Shaping a helical minibinder against CoxG

This site on CoxG, the bacterial carbon monoxide dehydrogenase subunit G, sets a greasy surface beside charged side chains. A binder has to cover the first without stranding the second away from water. Every structure and binding effect here comes from computation, and none from experiment.

The target sequence is: MDIAGSYTFDVPPERVWSLLMDPAVISSCIPGCDTFEATAENSYRAKLTVALAAITGSYDGIVTLSDLVPHTSYRLTAEGKGRPGFVKGSAAITLRTDGATTTVDVAGTVQTGGPIARLGQRLIGGVSKMMMDRFFVSMVEISRAYDRAIADDSARRAKT

The 84-residue starting binder is: SNEEEYKKMSKSELLKLMLKTLDLLMMAIQFPVVIIKTYIANVEEDGGATEEQIRQKRERVRSFEEVYRDLMEVYRFLRRLYLQ

Predicted starting complex, target first:
Amino acid sequence: MDIAGSYTFDVPPERVWSLLMDPAVISSCIPGCDTFEATAENSYRAKLTVALAAITGSYDGIVTLSDLVPHTSYRLTAEGKGRPGFVKGSAAITLRTDGATTTVDVAGTVQTGGPIARLGQRLIGGVSKMMMDRFFVSMVEISRAYDRAIADDSARRAKT
Amino acid sequence: SNEEEYKKMSKSELLKLMLKTLDLLMMAIQFPVVIIKTYIANVEEDGGATEEQIRQKRERVRSFEEVYRDLMEVYRFLRRLYLQ
């Protein structure tokens, strides 16, 4: 089933790209992420703990980035497997600049199997969107804090 | 000094844990919202609920969203401390 979202950052696309490509930032933005480790270039293994009623459980995941065009776009595939079932996702991620701001557009699909698939498309879609929103809202907040720290440091250096 | 390094590492580790915990809590507040919105969409498509019943469900969603906004303010504060 299809999922989509758009998220606005008050920083240039180069900064947004650096956040999206930083495993430490990614790990801190994934809800319930216990570990997120590189296994190869643009490939990661993740472990998540989810405590959300019928989908509660531990999940093992693989994330792969491809078709990277720096500061502009890439594709993402992700798979997760746990006792409640499995989840597969793919997305096209595009960065658009609008002056001093950057909008990240996500367009993708999610597939589920096993017991979790009985929840139905509408609920699975809602949960998938919630997880994606949490990721990007967290990253937007990181971008705000990072931008503020840079401005403060520049002011200090200018004084010296 | 070793003491200042210990304090710095301990503070950073604590803030990271608090941010992770808050993120999980905010998601736990959002999940009921997803369930209620799914219910509303289903009954609007298939019928079986009155306008008053739907309005009551939407009010509950707004209540959860107010709690979420308060938690987000705490999250923003802790995120700023983590970068300092």

The binder's second helix lays M27, F31 and V34 across target residues including L52, V127 and M130, while its third helix runs past target E141 and I142. Mutations are always in the binder, and each round is compared with the parent sequence, the best design so far.

Would F31W/V34W be expected to raise or lower binding? Lower it, and sharply. In the parent, F31 nestles against target L52, A53, V127 and M130, and V34 against G126, V127 and M130. The mutant cannot be placed reliably, perhaps because two tryptophans overfill this patch.

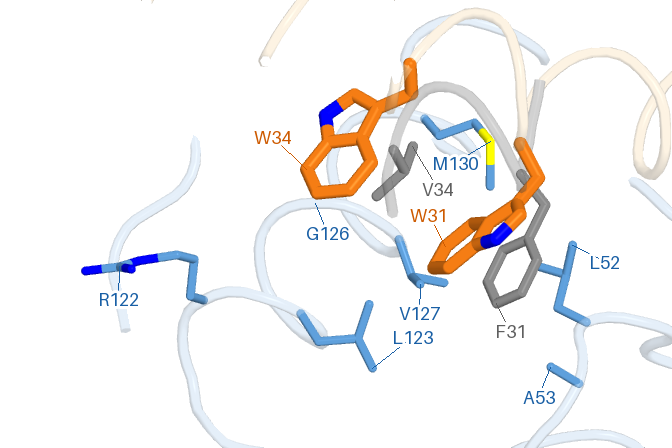
F31W/V34W near target L52, V127 and M130, with old side chains gray, new ones orange and target residues blue. Dashes in these pictures mark polar contacts in a single prediction; the text counts only contacts that most of the models share.

Does Y75L/R79Q weaken predicted binding? Yes, it does. On the third helix, Y75 rests against target E141 and R79 against I142. Shorter side chains may fall short of that surface, though the mutant's placement is too uncertain to tell.

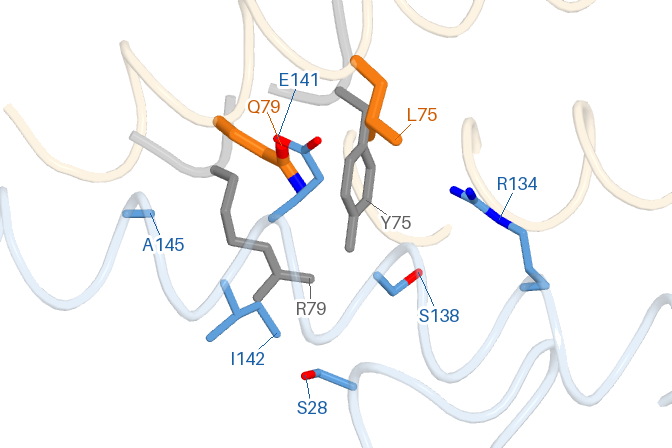
Y75L/R79Q near target E141 and I142.

What's the predicted binding verdict on D23K/A28R? Unfavorable: weaker binding. D23 forms a salt bridge with target R134, while A28 has no lasting contact. No dependable pose emerges, but a lysine facing that arginine would plausibly turn attraction into repulsion.

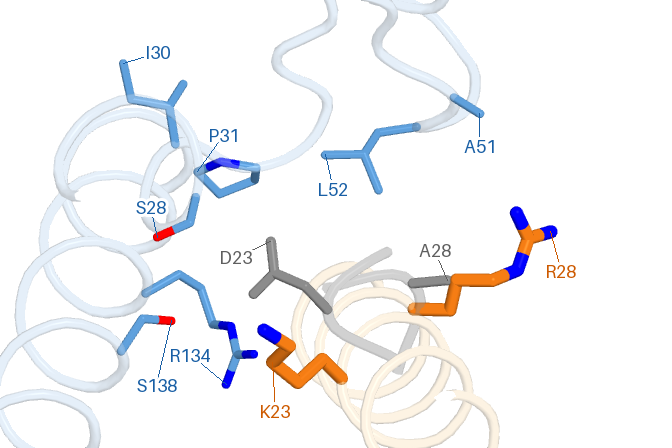
D23K/A28R near target P31, A51 and R134.

Should D23N/A41V raise or lower binding? Lower it, most likely. Asparagine keeps the shape of D23 without the charge that pairs with target R134, and valine adds bulk where A41 meets target R122. Either could matter, and the pose is again unresolved.

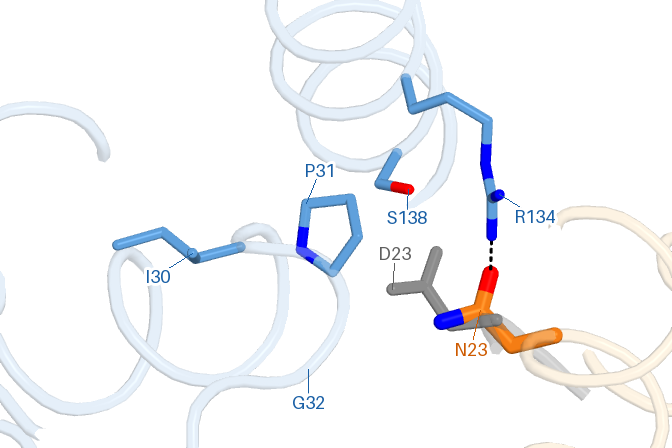
D23N near target P31, G32 and R134.

Does M26D/T38I weaken binding in the model? Yes, severely. M26 only grazes target R134, whereas T38 sits against R122 and L123. Aspartate is a poor helix former and isoleucine is bulkier than threonine, but without a trustworthy pose these remain guesses at the cause.

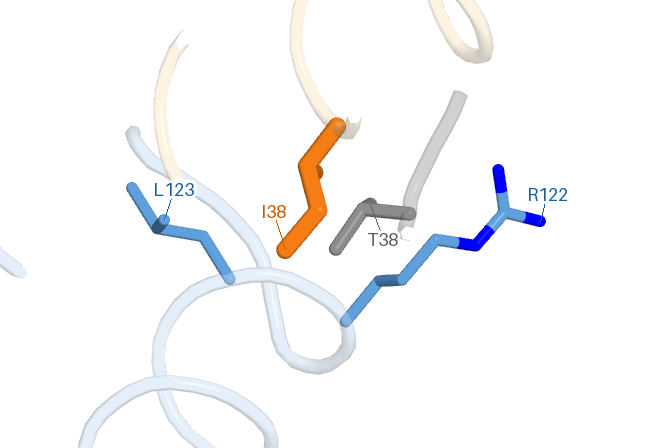
T38I beside target R122 and L123.

How does N42D/E45K fare in predicted binding? There is no real change, so the parent stays. D42 replaces a hydrogen bond to target R122 with a salt bridge, while K45 gives up the bridge that E45 made to the same arginine. The gain and loss may simply cancel.

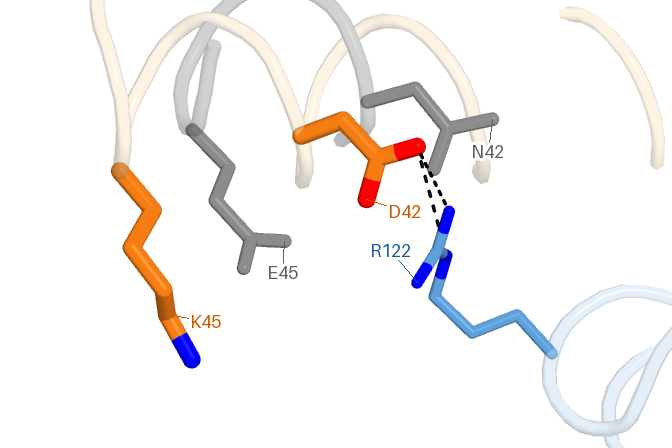
N42D/E45K beside target R122.

Is A28K/N42D expected to raise or lower binding? Raise it, and this becomes the parent sequence. D42 again pairs with target R122, now with E45 retained, and K28 reaches target A51, which alanine did not. Binder D23 also gains a hydrogen bond to the backbone of target G32, and Q30 gains one to R134. Two acids plausibly suit R122, though K28 may share the credit.

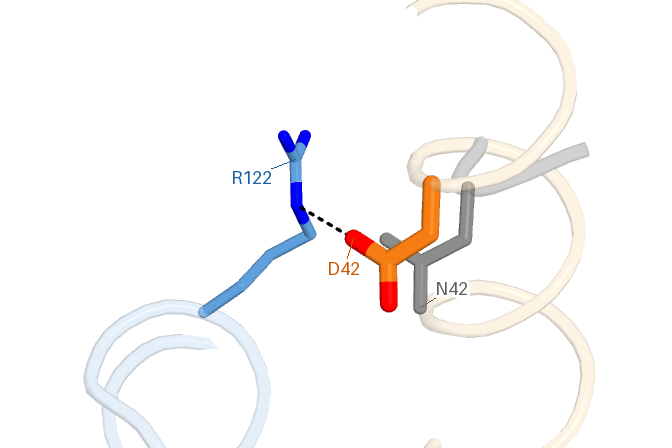
N42D beside target R122.

Does I35E/Y75F weaken predicted binding? No, it strengthens it, and both mutations are kept. E35 leans on target L123 just as I35 did, while position 75 goes from brushing target S28 to having no regular contact. These contacts do not explain the gain.

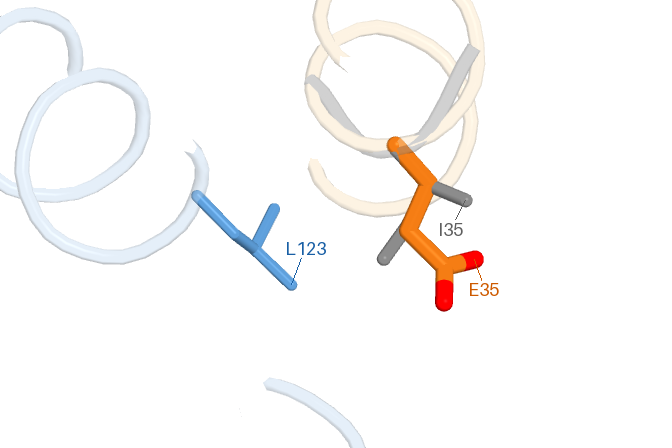
I35E beside target L123.

What does the model make of I29V/M72L? It predicts stronger binding, so both mutations carry forward. Neither position holds a contact in the parent or the mutant. Elsewhere, binder F31 picks up target L123 and binder R79 forms a salt bridge with E141, suggesting an indirect effect on how the helices sit.

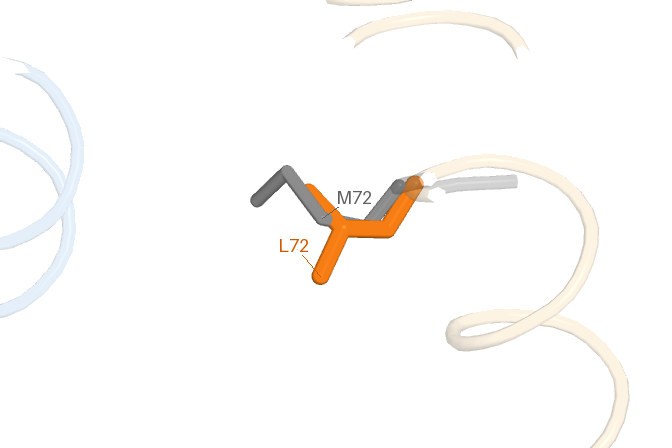
M72L, with no target residue close enough to draw.

Would L24F/M26E be expected to raise or lower binding? Lower it a great deal. In the parent, L24 lies against target T49 and A51, and M26 against R134. The mutant has no reliable pose. Both acids tried at position 26 now belong to large losses despite the nearby arginine, although neither was tried alone.

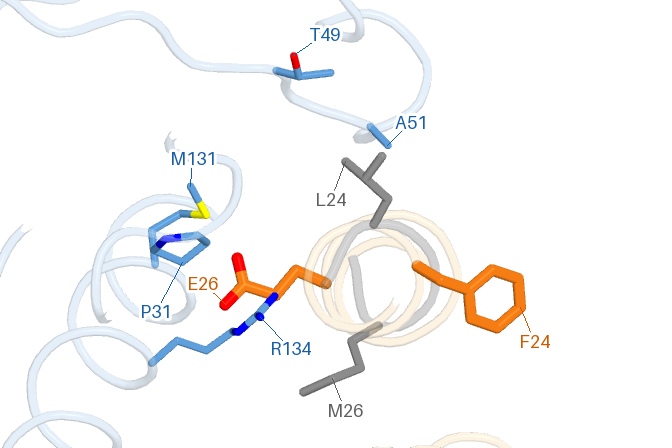
L24F/M26E laid onto the earlier design's pose, near target T49, A51 and R134.

Does T21V/Q30E weaken computed binding? Yes, it does. E30 keeps the glutamine's contacts with target M130 and R134 and swaps its hydrogen bond to R134 for a salt bridge. Position 21 stays off the interface. The contacts offer no clear cause, and they show that an added salt bridge is no guarantee of progress.

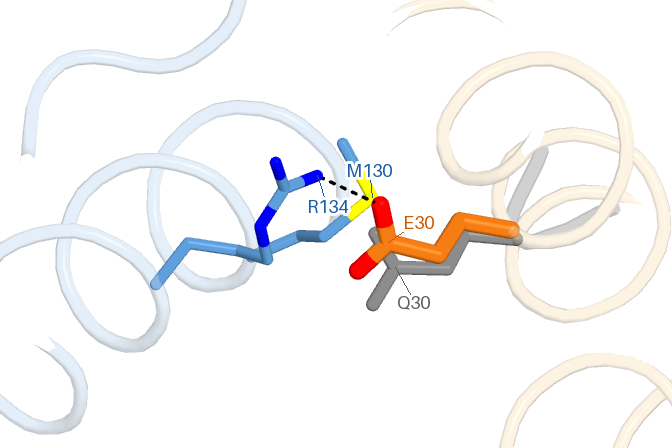
Q30E beside target M130 and R134.

What's the predicted verdict on Q30R/Y68E? Very unfavorable: much weaker binding. R30 still touches target M130 but loses R134, whose charge it shares. E68 drops the tyrosine's faint contact with R134, and binder M26 lets go of it too. Losing so much around that arginine may account for the fall.

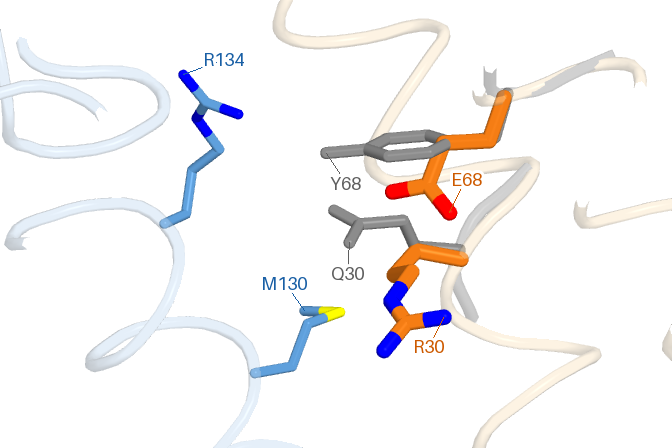
Q30R/Y68E near target M130 and R134.

Should K20A/D23K raise or lower binding? The prediction is a steep drop. In the parent, K20 pairs with target D34, while D23 touches P31, hydrogen-bonds to the G32 backbone and pairs with R134. The mutant cannot be positioned with confidence, plausibly because it removes both charge pairings at this end of the helix.

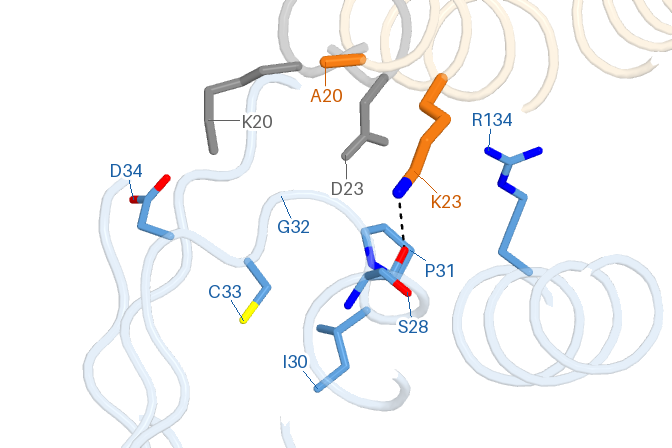
K20A/D23K near target G32, D34 and R134.

Does K20V/A41F weaken modelled binding? Yes, greatly. V20 cannot pair with target D34. F41 still touches target R122, but the backbone hydrogen bond that A41 made to it disappears, as does the salt bridge from binder E45. Both ends of the helix thus lose polar anchors, and the ring may be crowding R122.

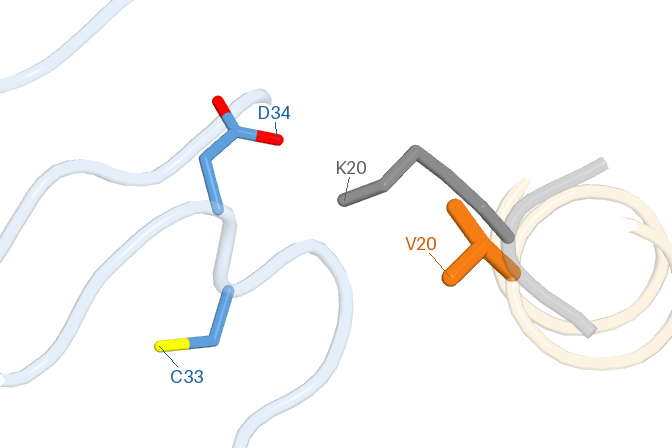
K20V near target C33 and D34.

How does Q30T/R76H come out in the prediction? It binds more weakly. T30 keeps target M130 but no longer reaches R134. H76 stays against target E141 without the arginine's salt bridge, and binder R79 loses its bridge to E141 as well. New contacts elsewhere apparently fail to compensate.

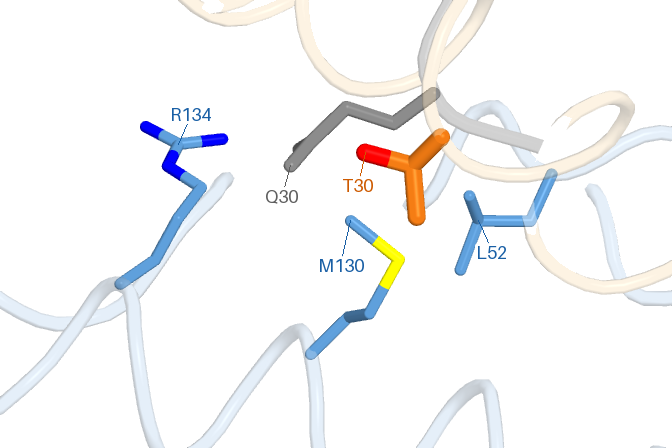
Q30T near target L52, M130 and R134.

Is L19I/V74P expected to raise or lower binding? Raise it, and the mutant becomes the parent sequence. Neither position has a regular target contact before or after. Binder R79 gains a hydrogen bond to the backbone of target S28 and binder R80 reaches A145, while R76 loses its bridge to E141. Proline tends to bend helices and might reposition the end of the third, but its effect cannot be separated from that of L19I.

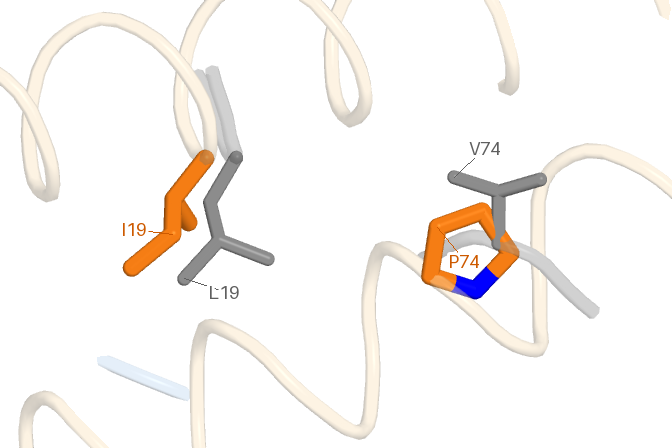
L19I/V74P, with no target residue close enough to draw.

Does D23I/T38S weaken predicted binding? Yes, by a wide margin. I23 loses the aspartate's hold on target P31 and G32 and merely skims R134, while S38 keeps the threonine's contacts with R122 and L123. The pose shifts, breaking the bridge from binder K20 to target D34 and taking binder M27 off V50 and A51. The aspartate may help hold the helix in register.

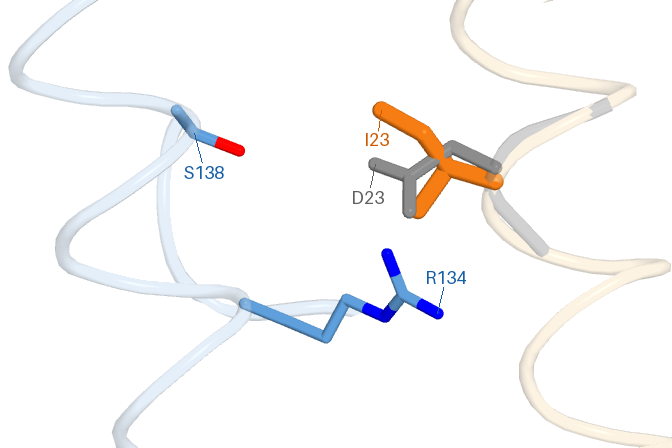
D23I near target R134 and S138, with the old binder laid onto the new pose.

What's the computed verdict on Q30G/I36T? Unfavorable: weaker binding. G30 has no side chain to offer target R134 and hardly meets M130, while position 36 remains off the interface. Binder K20 also loses target D34, and binder D23 loses G32. Glycine probably gives up both contact and helix stability.

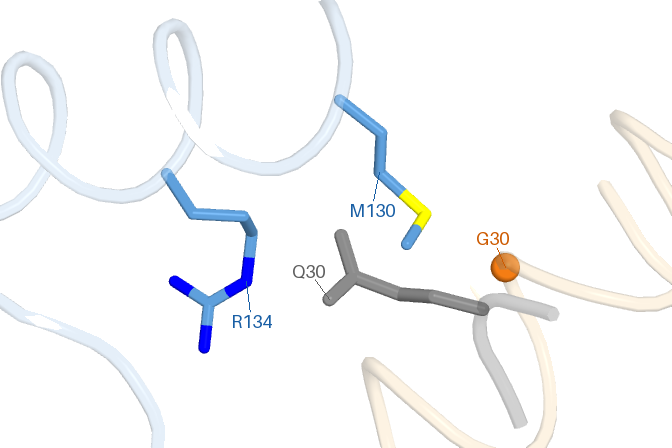
Q30G near target M130 and R134.

The best design overall carries L19I/A28K/I29V/I35E/N42D/M72L/V74P/Y75F. It has a confidently modelled interface and is predicted to bind far better than the start.

Its sequence is: SNEEEYKKMSKSELLKLMIKTLDLLMMKVQFPVVEIKTYIADVEEDGGATEEQIRQKRERVRSFEEVYRDLLEPFRFLRRLYLQ

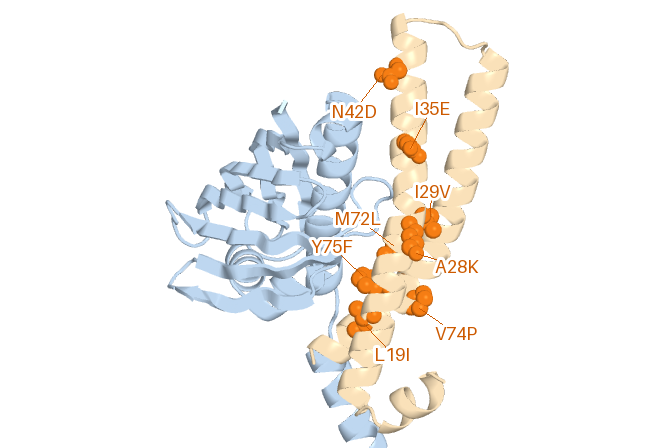
The whole final complex, with the target pale blue, the binder pale orange and side chains that differ from the start as orange spheres.

What does CoxG want from a binder? Mutations came in pairs, so single-position preferences are inferences. The predictions favor a hydrophobic center on the second helix, with L24 on target T49, M27 on P31 and V50 through L52, F31 on L52, A53 and V127, and V34 on G126, V127 and M130.

Around that center, they favor matched polar groups. Binder K20 supplies a base for target D34. Target R134 takes an acid at binder position 23 and a neutral glutamine at 30, and every variant replacing either fared worse. Target R122 suits the acids D42 and E45, with compact T38 and A41 alongside. On the third helix, R79 and R80 pair with target E141, and L83 covers I142. Positions away from the interface deserve attention too, since two improvements came from mutating only such residues.

The predictions argue against tryptophans at 31 and 34 together, acids at 26, extra bulk at 41, loss of the lysine at 20, and positive charges at 23 or 30 facing target R134.